Researcher: The target is a serine hydrolase family protein from Photorhabdus: MNFDNVVIVHGLMATPDHHWFPWLKAQYEKLNVNVIVPEMPESHVPSPHLWQEKLQESIPNPNERTLFIGHSLGCITTLRYIASLPDNINIGGVVLIAGFYEKLSTLPELNIFTEENLNFRPLIQKIKQRIAILSLNDEIVSPQFTLNLSQQLQAELYGFPDGGHFLDRDGFTVFPKLEKVLKDNSML

The starting design is a 66-residue minibinder: EEDEDSIFDLILKLLLKYAKNYGIFVIRYSRIESDDKRRRRLRIIVVFDDDDDDKDDPKFFRIDDD

Folding the sequences together gives this model.
């Protein structure tokens, strides 16, 4: 277990109490790992600036023993936050679940999050371990988007045939397969 | 670039074809130097594995972006 701090970053219309987030937080707390799950402001009408500010104020000392676990819109939000850190700050890892960096036709209200180009080269250099996870039947973020993100970020990609969008209504209030991926990578 | 898009379309078709037979898959990317050393090639390894602890070896595919 290579991490002292874990940050879980939720997506559109979610809160820290949604989906598998409370379950994952409890898994880490059993190990006495500090877990931050920021409640992103106005998640039903999200703003990139406000979400960046929330991360900045919620995470006091990001470093090489910090792990970020993002879901959906939380993935690109996490990457932009890391990209904003001083060059001498290295991050221990990211796990990007159903992430994207491109415009989604299914959610055009999120286009403001993808308009600014993201430079992946500094991210690859700053982040020691990089993992992406996709679901083949995701109808909100097509698996192509998460595949493309994993290629750009040079991330190891895991995938499931029937994860939906990994929401509670998709059956994800616990996420045992994520627990396995995390354990296999010394992240849990 | 258009060849890379075609390769990723192939990867997705492969995943859709085999994923129901396996509970999880892993994709790893690497860049390799071509034999004539004039360009770097993208190598993609796709591994299908079963969630069960059975004795069957995982199935894998190697895809180069020739």
């Amino acid at each position: 277990m290579n991490f002292d701090n874990v940050v879980i970053v939720h997506g559109l219309m979610a809160t820290p109490d949604h989906h598998w987030f409370p379950w994952l937080k409890a898994q880490y707390e059993k190990l006495n790992v500090n877990v931050i799950v920021p409640e992103m402001p106005e998640s039903h009408v999200p703003s990139p600036h406000l979400w960046q500010e929330k991360l900045q104020e919620s995470i006091p000392n990001p470093n090489e023993r910090t792990l970020f676990i993002g879901h959906s819109l939380g993935c690109i939000t996490t990457l932009r936050y890391i990209a904003s850190l001083p060059d001498n700050i290295n991050i221990g890892g990211v796990v990007l679940i159903a992430g994207f960096y491109e415009k989604l036709s299914t959610l055009p209200e999120l286009n403001i999050f993808t308009e600014e180009n993201l430079n992946f080269r500094p991210l690859i250099q700053k982040i020691k371990q990089r993992i992406a996870i996709l679901s083949l039947n995701d109808e909100i973020v097509s698996p192509q988007f998460t595949l493309n993100l994993s290629q750009q970020l040079q991330a190891e990609l895991y995938g499931f045939p029937d994860g939906g969008h990994f929401l509670d209504r998709d059956g994800f209030t616990v996420f045992p397969k994520l627990e396995k991926v995390l354990k296999d990578n010394s992240m849990l | 670039e258009e060849d890379e898009d075609s390769i990723f379309d192939l990867i997705l078709k492969l995943l859709l074809k085999y994923a129901k037979n396996y509970g999880i898959f892993v994709i790893r990317y690497s860049r390799i130097e071509s034999d004539d050393k004039r360009r770097r090639r993208l190598r993609i390894i796709v591994v299908f594995d079963d969630d069960d602890d059975d004795k069957d070896d995982p199935k894998f595919f190697r895809i180069d972006d020739d």

How does it sit?

Modeller: All structures and outcomes here are inferred from predictions, not measured. Residues numbered above 100 are the target's, and the others are the binder's. The binder's first strand runs alongside a target strand, with backbone hydrogen bonds from Phe25 to Gly159 and from Ile27 to Leu157. Tyr29 hydrogen-bonds to Ser150, while Arg28 and Asp51 form salt bridges with Glu156 and Lys177. From the binder's first helix, Phe8 meets Leu147 and Gln151, and Leu15 meets Leu136.

Researcher: The first trial changes glycine 23 to threonine, isoleucine 24 to aspartate, phenylalanine 25 to aspartate and isoleucine 27 to tyrosine. What happens?

Modeller: Predicted binding is weaker, with no reliable pose. Phe25 normally lies against Leu134 and Leu136, an oily patch that probably suits aspartate poorly, but any of the substitutions could contribute.

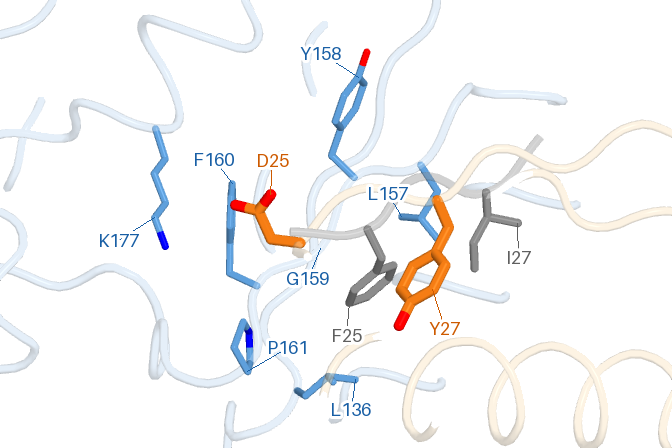
Phenylalanine 25 to aspartate and isoleucine 27 to tyrosine, overlaid on the earlier pose near Leu136 and Leu157, with old side chains gray, new ones orange and target residues blue. Here and below, any dashes link polar atoms that lie close in one sampled model; the description keeps to bonds found in a majority of the models.

Researcher: And phenylalanine 25 to histidine alone?

Modeller: It comes out behind in the prediction, again without a dependable placement. Histidine keeps a ring but is smaller and more polar, so those leucines seem to need hydrophobic cover.

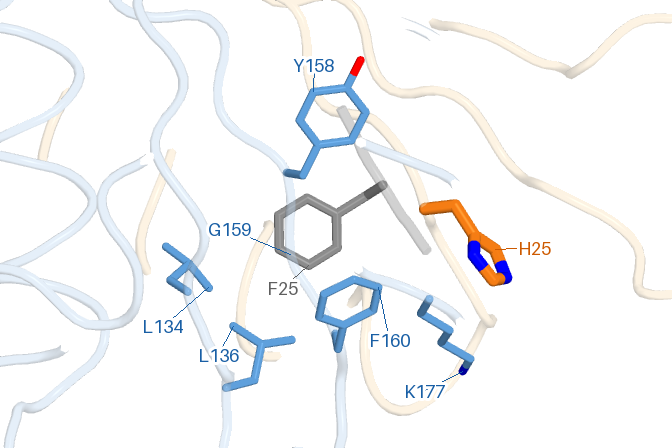
Phenylalanine 25 to histidine, overlaid on the earlier pose beside Leu134 and Leu136.

Researcher: What about valine 26 to isoleucine?

Modeller: Predicted affinity is about the same. Both side chains rest against Glu156 and Tyr158, and the extra carbon finds no new partner. The starting design stays.

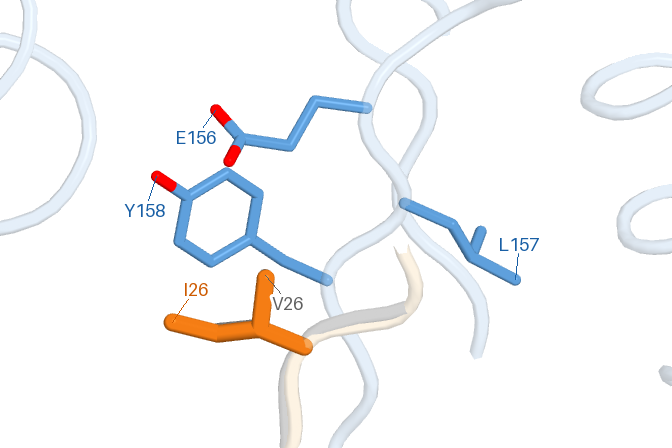
Valine 26 to isoleucine beside Glu156 and Tyr158.

Researcher: Isoleucine 24 to glutamate?

Modeller: That is a predicted gain, and it becomes the working design. This loop residue keeps its contact with Phe160 and adds a salt bridge to Lys177. Glutamate probably fits because its carbon stem can lie against the ring while its charged tip reaches the lysine. Elsewhere, Ile11 picks up Leu147, and Tyr29 picks up Ala155.

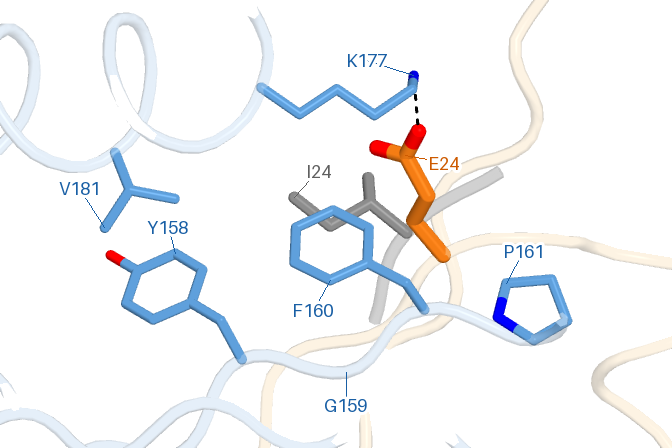
Isoleucine 24 to glutamate near Phe160 and Lys177.

Researcher: How about glutamate 1 to aspartate, leucine 12 to glutamate, leucine 16 to glycine and tyrosine 29 to phenylalanine?

Modeller: The set is disfavored by the calculation, and its position is uncertain. Glu1 has no stable contact, but Leu12 touches Pro143 and Gln144, and Leu16 touches Leu136. Both leucines go, as does the hydroxyl that Tyr29 offers Ser150. Glycine may also loosen the helix, though these effects cannot be separated.

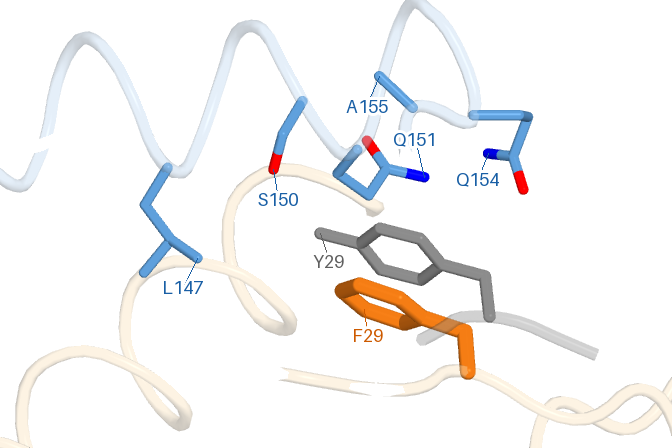
Tyrosine 29 to phenylalanine, overlaid on the earlier pose near Ser150 and Gln151.

Researcher: Phenylalanine 8 to leucine?

Modeller: Predicted binding is much stronger, so the working design now carries Leu8 with Glu24. Leucine keeps Leu147 and Gln151 and adds Asn148, while Leu42, on the binder's second strand, now reaches Gln151. The smaller side chain may let the binder settle closer to this target helix.

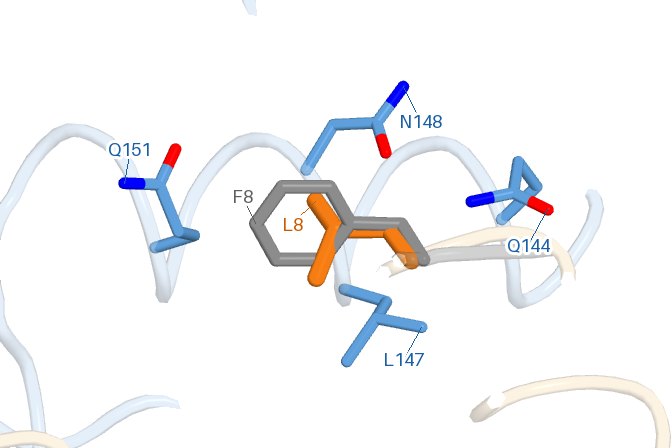
Phenylalanine 8 to leucine beside Leu147, Asn148 and Gln151.

Researcher: Take leucine 15 to methionine, glutamate 24 to phenylalanine, tyrosine 29 to serine and leucine 42 to threonine.

Modeller: Together they give a large predicted loss and no trustworthy pose. Phenylalanine cannot form the salt bridge to Lys177, and serine and threonine offer less surface around Gln151. Leu15's contact with Leu136 is also at stake, so no single cause stands out.

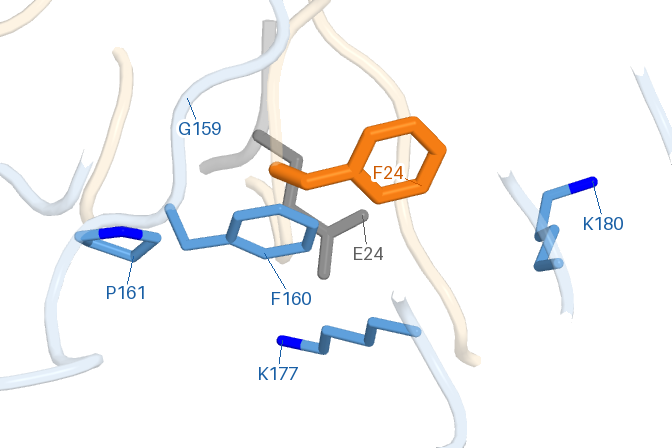
Glutamate 24 to phenylalanine near Phe160 and Lys177.

Researcher: What does valine 26 to isoleucine do in the current working design?

Modeller: Once more, the prediction is essentially unchanged, with the same contacts to Glu156 and Tyr158. Either branched side chain seems adequate, and valine stays.

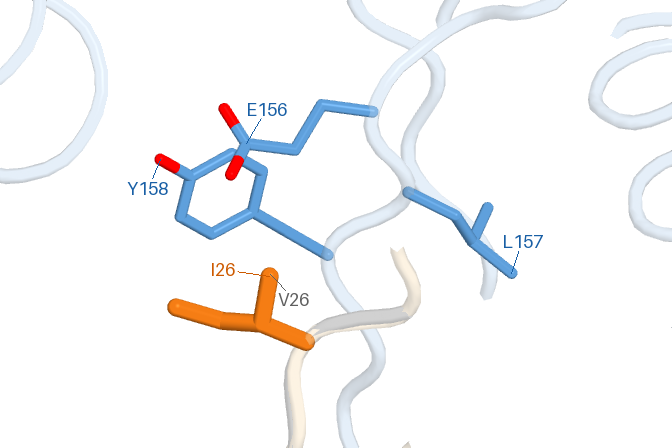
Valine 26 to isoleucine next to Glu156 and Tyr158.

Researcher: And leucine 15 to methionine by itself?

Modeller: Predicted affinity decreases sharply, and the binder cannot be placed with confidence. Both residues are hydrophobic, so leucine's branched shape may matter near Leu136 or within the binder's fold. That contact alone doesn't explain so large a drop, but this substitution could account for the earlier loss that included it.

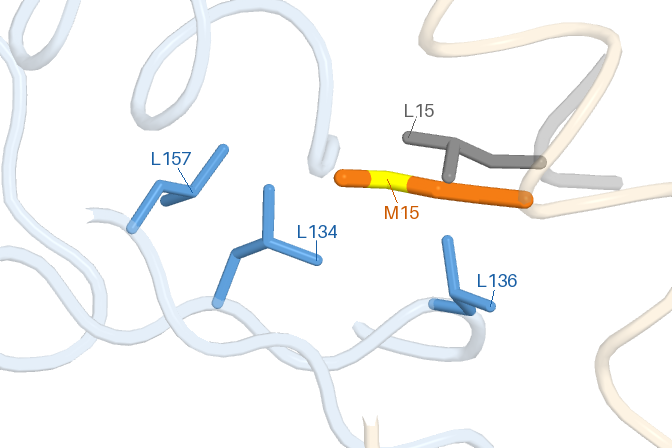
Leucine 15 to methionine near Leu134 and Leu136.

Researcher: Next are glycine 23 to aspartate, glutamate 24 to asparagine, isoleucine 27 to tryptophan and arginine 28 to histidine.

Modeller: They come out far behind in the prediction, with no settled pose. Gly23 only grazes Pro161. Likelier causes are removing the charged partners of Lys177 and Glu156, or crowding Leu157 with tryptophan, though none is isolated.

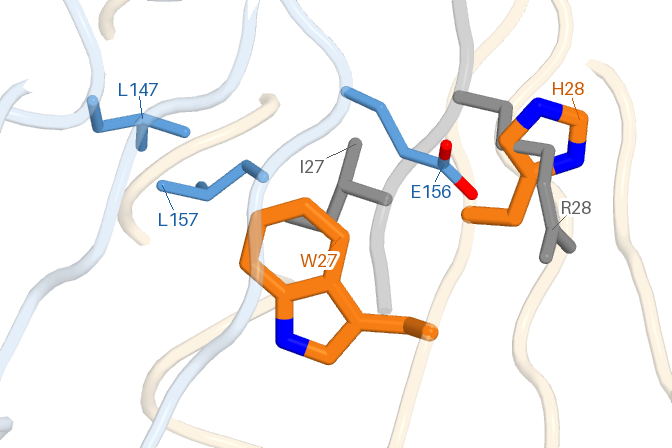
Isoleucine 27 to tryptophan and arginine 28 to histidine, overlaid on the earlier pose by Glu156 and Leu157.

Researcher: Leucine 16 to methionine, phenylalanine 25 to lysine, arginine 28 to threonine and leucine 42 to methionine?

Modeller: Predicted binding is much weaker, and the arrangement is unresolved. Lysine would put a charge by Leu136, and threonine cannot replace the salt bridge to Glu156. The methionines, replacing leucines that touch Leu136 and Gln151, may contribute too.

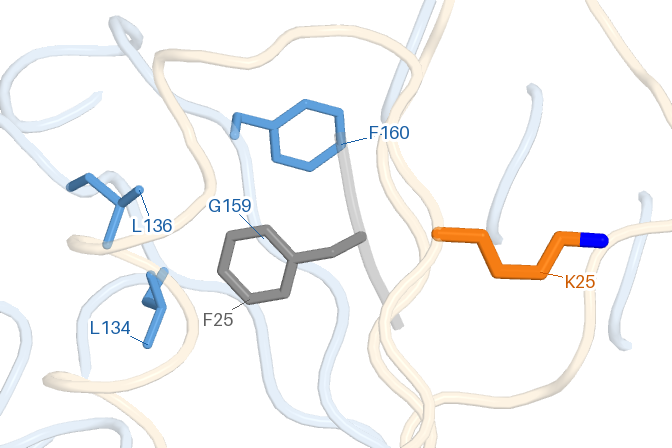
Phenylalanine 25 to lysine, overlaid on the earlier pose near Leu134 and Leu136.

Researcher: What about isoleucine 11 to serine, leucine 12 to tyrosine, phenylalanine 25 to tyrosine and isoleucine 27 to valine?

Modeller: This combination is strongly disfavored by the calculation, without a credible pose. Serine offers Leu147 little hydrophobic surface, while the tyrosines add bulk near Pro143 and a hydroxyl near Leu136. Valine trims the side chain beside Leu157, but its own effect is unknown.

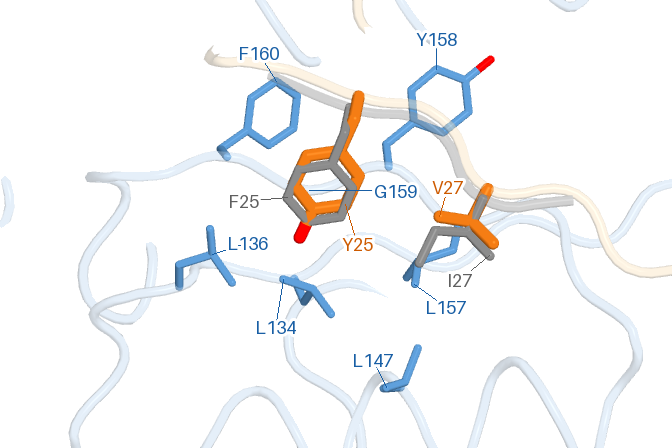
Phenylalanine 25 to tyrosine and isoleucine 27 to valine near Leu136, Leu147 and Leu157.

Researcher: And aspartate 5 to proline, isoleucine 27 to valine, arginine 31 to glutamate and aspartate 54 to proline?

Modeller: Predicted affinity increases, and all four enter the working design. Arg31 has no steady partner, whereas Glu31 forms a salt bridge with Arg121. That is a plausible source of the gain, though it is not tested alone. Val27 keeps both the backbone hydrogen bond and the contact with Leu157. Loop positions 5 and 54 make no lasting target contact before or after, and Leu15 loses touch with Leu136.

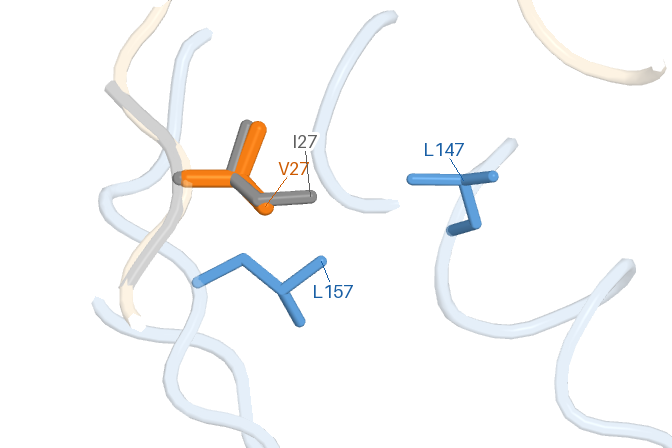
Isoleucine 27 to valine beside Leu147 and Leu157.

Researcher: How does phenylalanine 25 to histidine fare in this background?

Modeller: The predicted loss is large, and no convincing pose emerges. Gains elsewhere apparently cannot make up for a more polar ring against Leu136, at a residue whose backbone also bonds to Gly159.

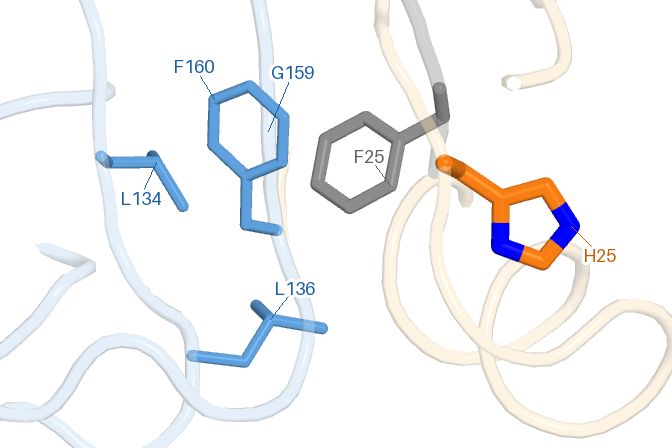
Phenylalanine 25 to histidine, overlaid on the earlier pose near Leu136 and Gly159.

Researcher: Alanine 19 to isoleucine, valine 26 to methionine, valine 27 to arginine and tyrosine 29 to threonine?

Modeller: The variant falls far behind in the prediction, its placement uncertain. Ala19 just brushes Leu136 and Pro161, and Val26 lies against Glu156 and Tyr158. Arginine would bring a long, charged side chain to Leu157, and threonine probably lacks tyrosine's reach to Ser150. The causes remain entangled.

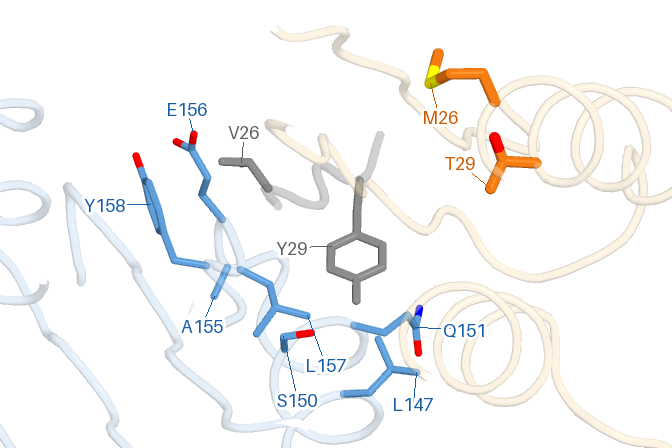
Tyrosine 29 to threonine and valine 26 to methionine, overlaid on the earlier pose near Ser150, Glu156 and Tyr158.

Researcher: Which design is best overall?

Modeller: The one carrying Pro5, Leu8, Glu24, Val27, Glu31 and Pro54. Its interface is confidently modelled, and its predicted binding is much stronger than the starting design's.

Its sequence is: EEDEPSILDLILKLLLKYAKNYGEFVVRYSEIESDDKRRRRLRIIVVFDDDDDPKDDPKFFRIDDD

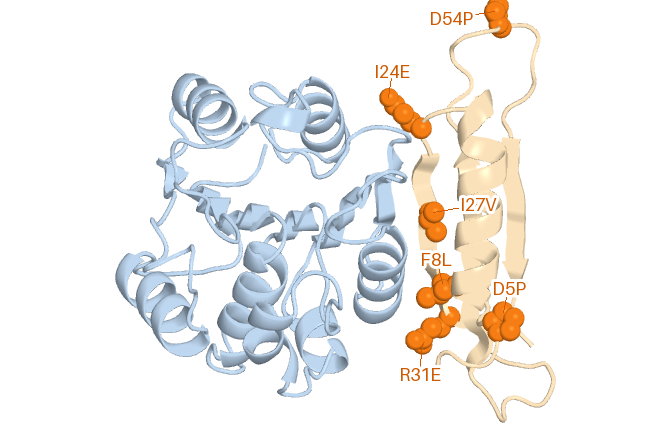
The final complex, with the target pale blue, the binder pale orange and side chains that differ from the start as orange spheres.

Researcher: So what does this target want from a binder?

Modeller: The predictions favor a strand paired with Leu157 and Gly159, carrying phenylalanine at 25 against Leu136 and valine or isoleucine at 26 and 27. On the helix, they favor leucine over phenylalanine at 8 and over methionine at 15. Glutamate at 24 is favored for pairing with Lys177.

The best design also sets Arg28 against Glu156, Glu31 against Arg121 and Tyr29 against Ser150, with hydrophobic contacts from Ile11, Leu12, Leu16 and Leu42, though these positions are only varied in groups. The clearest things to avoid are histidine at 25 and methionine at 15. On the less certain evidence of combined substitutions, the predictions also discourage charge at 25, bulk at 27 and removing the salt bridges.